Side-chain replacements in a minibinder against an Xcc1710-like protein

The target was a bacterial Xcc1710-like domain-containing protein.

Target sequence: MKLHSPATVGLLAITSYDAGHIAVNGRRLTKSFLLTPHRLIEDWPPDSLDSVTESDLQAVADLDCPIVLLGTGPRQRFPAPALLRALAERRIGVEVMDSGAACRTYNVLMAEGRDVAAVLIIECAN

Starting binder sequence: MTYEEFLKLSREEKKEVLKEKMKQGLEYYKQFKEEGIDVPPAFYLMGYFEITYYELRDEILKELQ

Here is the predicted structure of the unmutated complex.
């Protein structure tokens, strides 16, 4: 591994993941969060797709990224279209995938210099 | 199916799994139209194992057209 890459200097990258955690620049997160190359937002409340509200996705829309990766936890799940209305109305491209896939896709798009937001749901055991 | 199980599939088996998931995304896209929510169709819902299989994505889209 190289010590520095121009594509990753000063940017937020996912450095590891499993079912119970995702690490951003080596920092372990065990609760759901929002991530862009420049921002880590830890105060995003949902712990599963079932608990996501329209207000929670309005917060995602307000990041103003043209691409959103919706990591739905351990399995890919499709929310009701009404839940995505704020994103659709802003013509934000939404990709729905499990959270592991979202981690892998985020790193590739971030390394390509894309303006991308990841919604990373981590489900608690219990 | 887990990601690890998917990785063990042959290229053609992977392609068929992804094709079925992309069909599910297209059906989900139709629900947006039914609710009067206008979204771009081709990009919006293709994020199942997507990054690992980017090269197969274009083949599958051509076959679904």

All structures and binding effects described here were predicted by computation, not measured.

1. The mutant carrying E35→D, I37→R, P40→I and F43→V was predicted to bind more weakly than the starting design, which remained the running best. Binder E35 had formed a salt bridge with target R85, while binder I37 lay against target P81, P40 grazed target R91, and F43 covered target G93 and E95. The mutant could not be placed reliably on the target, so the loss could not be traced to any one contact.

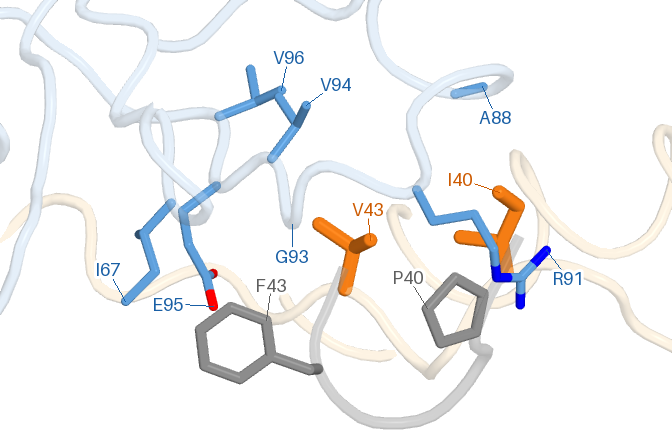
F43→V and P40→I laid onto the earlier pose near target R91, G93 and E95, with old side chains gray, new ones orange and target residues blue. Dashes in these pictures mark polar contacts in a single prediction; the text counts only contacts that most of the models share.

2. Introducing F32→M and F43→L was expected to raise binding, and both were kept. The binder shifted its pose. Its M32 held target P81 but gave up L84, while its L43 made a backbone hydrogen bond to target E95 and reached target L109. Binder I37 now met target A82 and L84, and binder Y29 bonded to the backbone of target V94. Exchanging rigid rings for more flexible hydrophobic side chains may have allowed a closer fit.

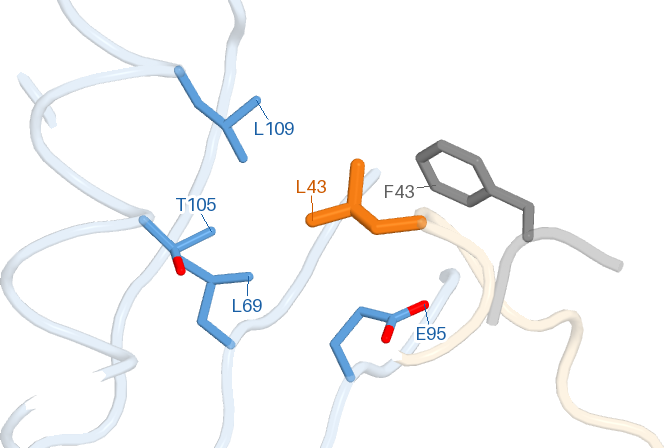
F43→L near target E95, T105 and L109, with the old binder laid onto the new pose.

3. With L45→K and Y54→R, predicted binding improved, and this mutant became the running best. In the binder's third helix, Y54 had only brushed target E112 and R114, whereas R54 formed a salt bridge with E112. Binder K45 lost the backbone hydrogen bond that leucine had made to target E95. The new charge pair was the likelier source of the gain, although the replacements were not tested apart.

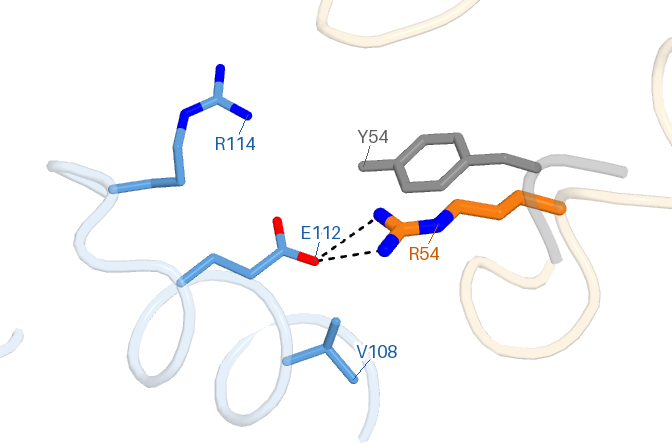
Y54→R beside target V108, E112 and R114.

4. The L7→M and K45→N mutant was predicted to bind more weakly than the running best and was dropped. Binder N45 hydrogen-bonded to target Q76 and, through the backbone, to E95. However, binder residues 3 and 7 lost touch with target M1, A42 with target E95, and Y48 with target A101. These scattered losses may have outweighed the new bonds.

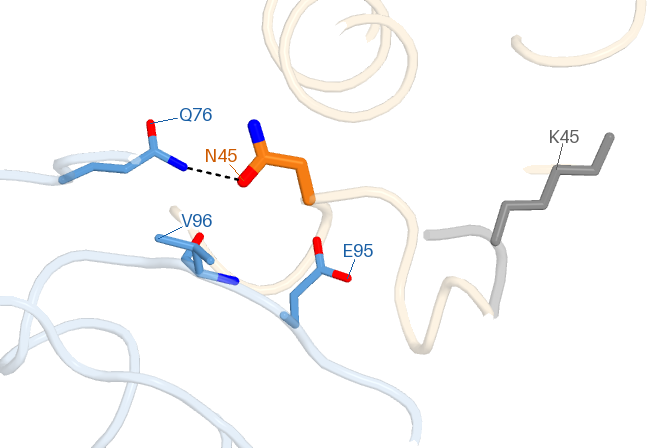
K45→N near target Q76, E95 and V96, with the old binder laid onto the new pose.

5. Introducing F49→D, E50→P and I51→L raised computed binding, and all three were carried forward. At the start of the binder's third helix, P50 traded a salt bridge with target R104 for packing against T105 and V108. Binder L51 kept only target V108, D49 made no lasting contact, and Y48 gained a backbone hydrogen bond to target R104. Proline often suits the first turn of a helix, and here it may have steadied the turn while offering a nonpolar face to the target.

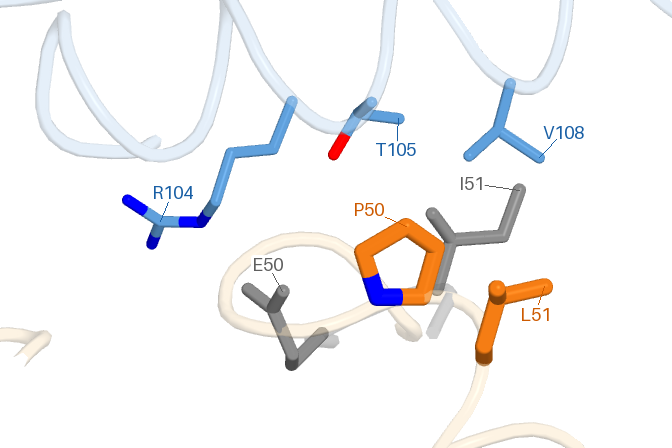
E50→P and I51→L near target R104, T105 and V108, with the old binder laid onto the new pose.

6. For M32→Y and I37→E, predicted binding became far worse, and neither was kept. Binder M32 had rested on target P81, and binder I37 on target P81, A82, L84 and R85. No dependable pose emerged for the mutant. A carboxylate would plausibly fit poorly against this largely nonpolar patch, but the bulkier tyrosine could also have been responsible.

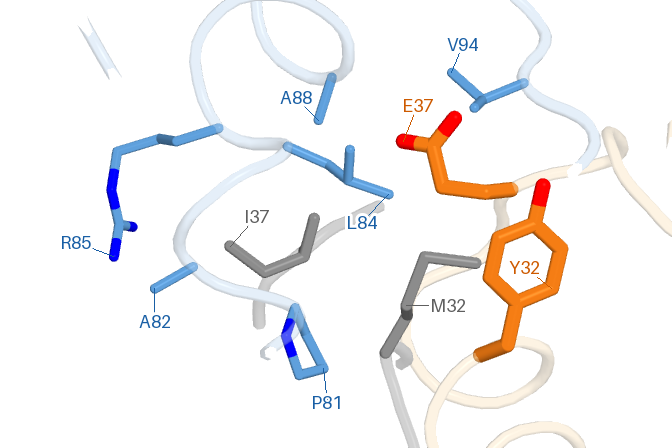
I37→E and M32→Y laid onto the earlier pose near target P81, A82, L84 and R85.

7. The A42→N and K45→N mutant was expected to bind more strongly than the running best, and took its place. Binder N42 only skimmed the target, but N45 made a backbone hydrogen bond to target E95 and both bonded to and packed against target T105. Binder Y44 gained target I67 and L109, and binder K21 bonded to target Q76. In mutant 4, N45 had bonded to Q76 instead of T105, which suggested that its value depended on its neighbours.

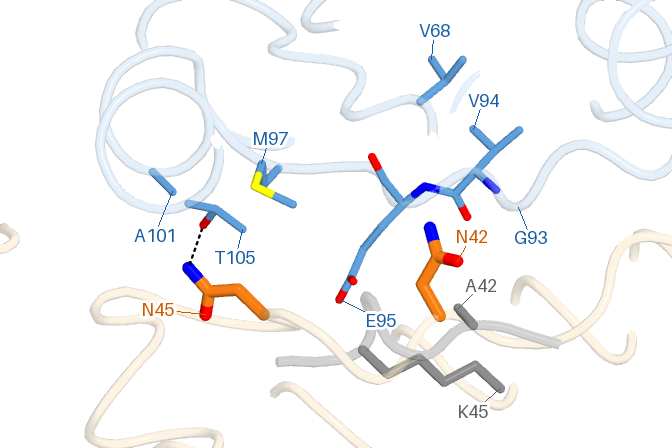
K45→N and A42→N near target G93, E95 and T105, with the old binder laid onto the new pose.

8. Introducing Q24→W, E35→Y, I37→W and N42→I was predicted to lower binding sharply, and the set was discarded. Every new side chain found something to lean on, yet binder W37 met only target A88, leaving the P81 to R85 patch that isoleucine had covered. Binder Y44 lost target I67 and L109, and binder K21 lost target Q76. The added bulk seemed to have made new contacts at the expense of better ones.

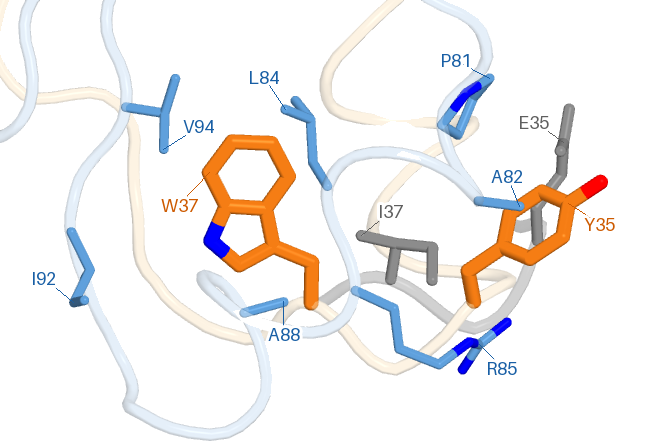
I37→W and E35→Y near target P81, A82, L84 and A88.

9. With N42→P and Y44→I, modelled binding fell steeply, so the running best stood. Binder P42 settled against target G93, V94 and E95. Binder Y44 had packed against target I67, L109 and R114, with hydrogen bonds to E95 and R114, but I44 merely grazed E95. Binder N45 also lost its bonds to target E95 and T105. This part of the loop appeared to have loosened, though neither replacement could be blamed alone.

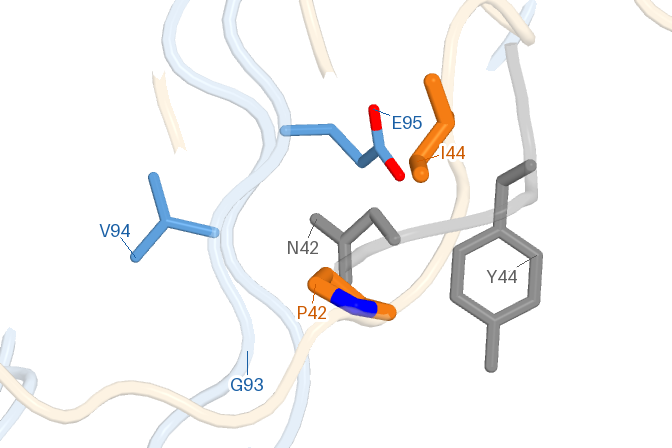
Y44→I and N42→P near target G93, V94 and E95, with the old binder laid onto the new pose.

10. The mutant combining L7→M, Q24→E, E27→A and Y44→I was predicted to bind more strongly and became the running best. This time binder I44 lay against target I67, E95 and L109 and preserved the backbone hydrogen bond to E95, so an aliphatic side chain could evidently serve where tyrosine had. Binder E24 packed against target F78, which glutamine had only brushed, while M7 and A27 had no stable contact. The gain could not be assigned to a single replacement.

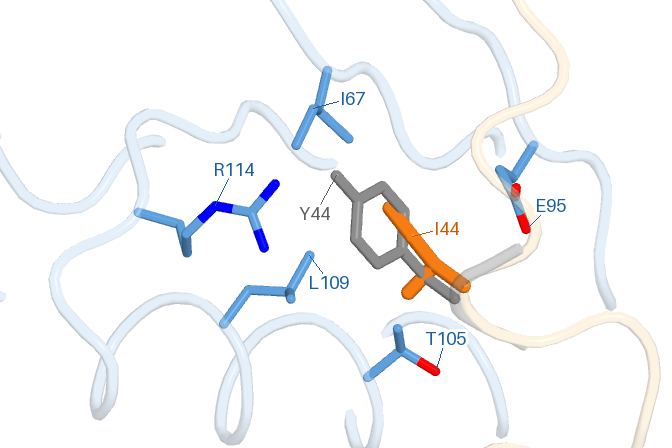
Y44→I among target I67, E95, L109 and R114.

11. Introducing N42→A and R54→Y greatly lowered expected binding, and both were rejected. Binder A42 retained a backbone hydrogen bond to target E95, but binder N45 lost its own. Binder Y54 offered target E112 a hydrogen bond in place of a salt bridge. Either the missing positive charge or the disturbed loop could have accounted for the drop.

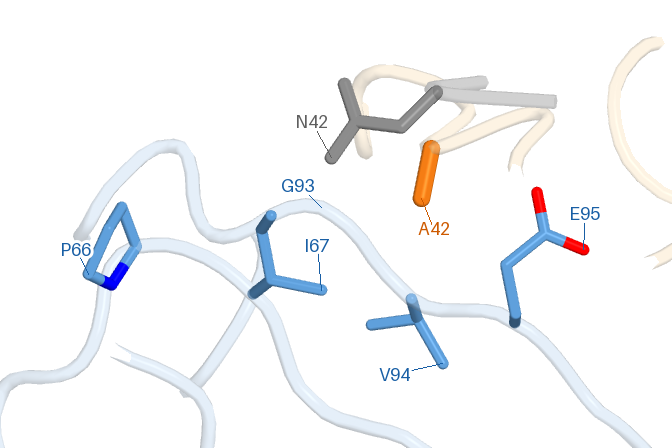
N42→A near target I67, G93, V94 and E95.

12. For V39→T and R54→Y, predicted binding was also far worse, and the running best was retained. Binder T39, more polar than valine, kept target A88 but lost V94. Binder Y54 made only glancing contact around target E112. Two large losses sharing R54→Y pointed to the importance of the salt bridge, although each included another replacement.

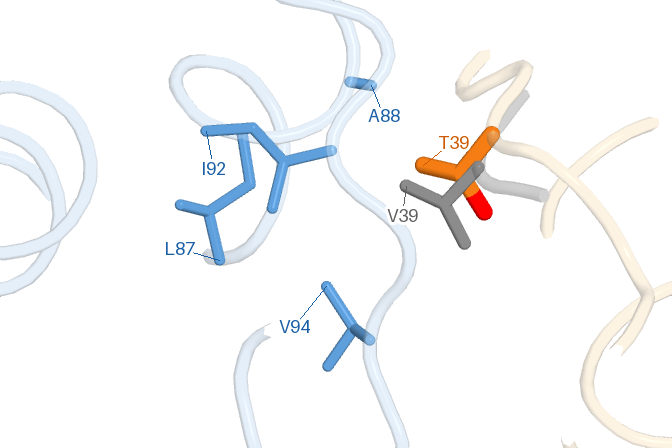
V39→T near target L87, A88, I92 and V94.

13. The mutant with E35→W, N42→F, I44→L and L51→M was computed to bind far more weakly than the running best and was set aside. Binder F42 and L44 preserved their backbone hydrogen bonds to target E95, but L44 no longer reached target I67. Binder W35 left target P81, M51 scarcely met target V108, and I37 lost target L84. Binder R54 also came near the like-charged target R114. Backbone bonding apparently could not make up for poorer side-chain fit.

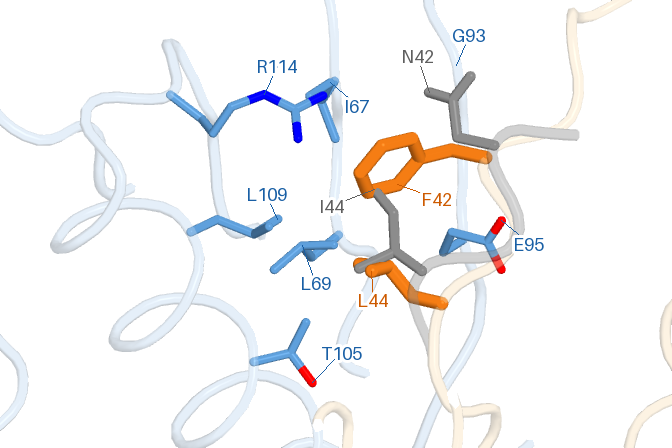
I44→L and N42→F near target I67, G93, E95 and L109.

14. Introducing E24→M and V39→I was expected to leave binding about the same, and neither was adopted. The larger binder I39 added target L84 and G93 to its contacts, but neighbouring P40 came away from target R91, I92 and G93. Binder M24 only skimmed target F78. The gains and losses seemed to cancel.

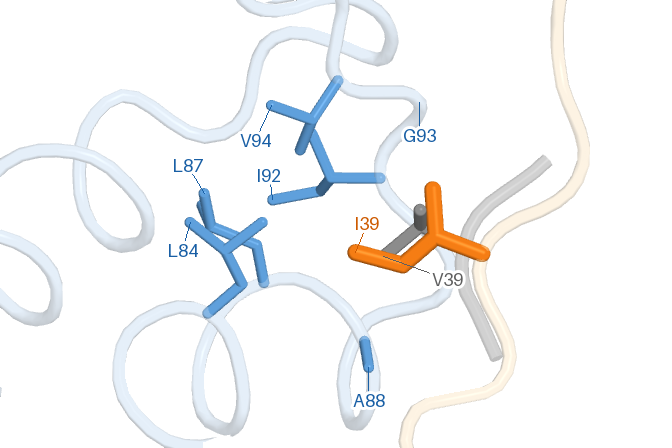
V39→I among target L84, A88, G93 and V94.

15. With Y53→F and R57→K, predicted binding stayed roughly where it was, and the running best was unchanged. Both positions lay in the binder's third helix, and neither touched the target consistently before or after. That was in keeping with the small effect of these conservative replacements.

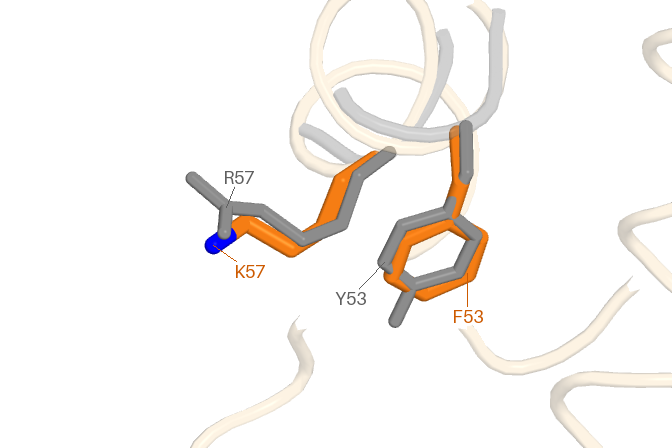
Y53→F and R57→K, with no target residue close enough to be drawn.

16. The N42→P and Y53→F mutant was predicted to bind on par with the running best and was not carried forward. Binder P42 exchanged a backbone hydrogen bond to target E95 for packing along G93, V94 and E95, while binder F53 stayed out of contact. The same pairing of P42 and I44 had fared badly in mutant 9, but here binder N45 gained packing against target T105. The pair's effect thus appeared to depend on the rest of the binder.

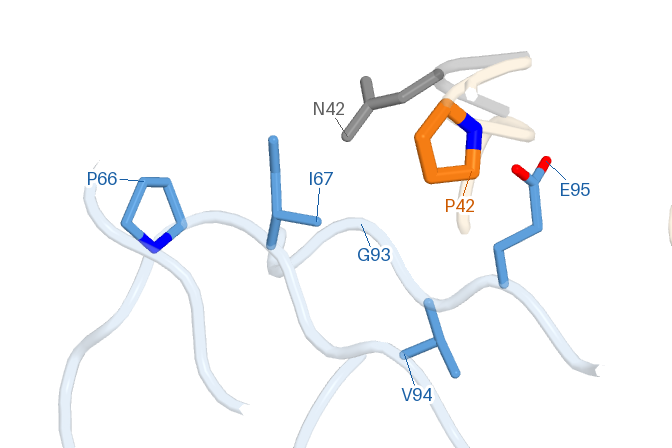
N42→P beside target G93, V94 and E95.

17. Introducing E24→W and D38→L left computed binding essentially intact, and the running best was kept. Binder W24 only brushed target F78, against which glutamate had packed, and binder L38 was as peripheral as the aspartate before it, just reaching target A88. Neither hydrophobic side chain seemed to find a surface to cover.

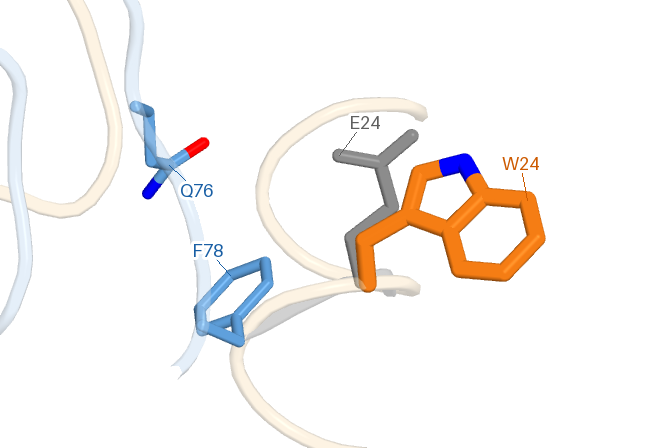
E24→W near target Q76 and F78.

The best design overall was mutant 10, which accumulated the replacements of mutants 2, 3, 5, 7 and 10. It was predicted to bind far better than the starting design, and its interface was modelled with confidence.

Final binder sequence: MTYEEFMKLSREEKKEVLKEKMKEGLAYYKQMKEEGIDVPPNLINMGYDPLTYRELRDEILKELQ

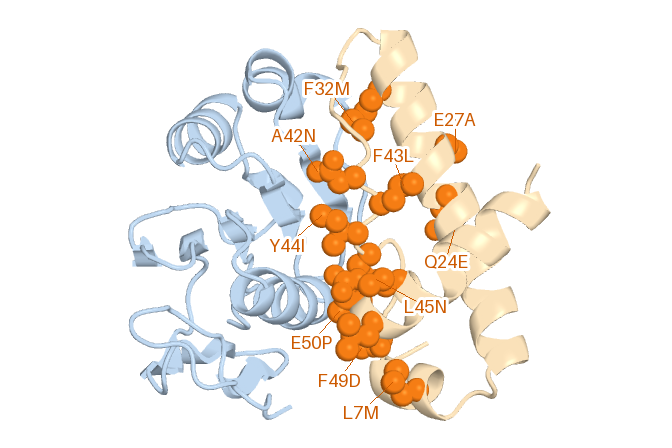
The final complex, with the target pale blue, the binder pale orange and side chains that differ from the start as orange spheres.

The predictions favored a binder whose loop, from residue 42 to 45, made backbone hydrogen bonds to E95 in a strand of the target. Within that loop they favored leucine at 43, a hydrophobic side chain at 44 able to reach both target I67 and L109, and asparagine at 45 when it could bond to target T105. On one side, binder Y28, M32 and I37 covered the surface around target P81 and L84, with Y28 and Y29 bonding to the target backbone and the compact, nonpolar V39 meeting target A88 and V94. On the other, binder P50 and L51 lay against target V108, and a positive R54 paired with target E112.

The predictions disfavored mutants that put a charged or very large side chain at binder position 37, returned position 54 to tyrosine, or pulled residue 44 away from target I67. Adding large hydrophobic residues at binder positions 24, 35 and 38 brought no predicted benefit. Because every mutant carried several replacements, these preferences were inferences from combinations, and the same replacement sometimes fared differently in different company.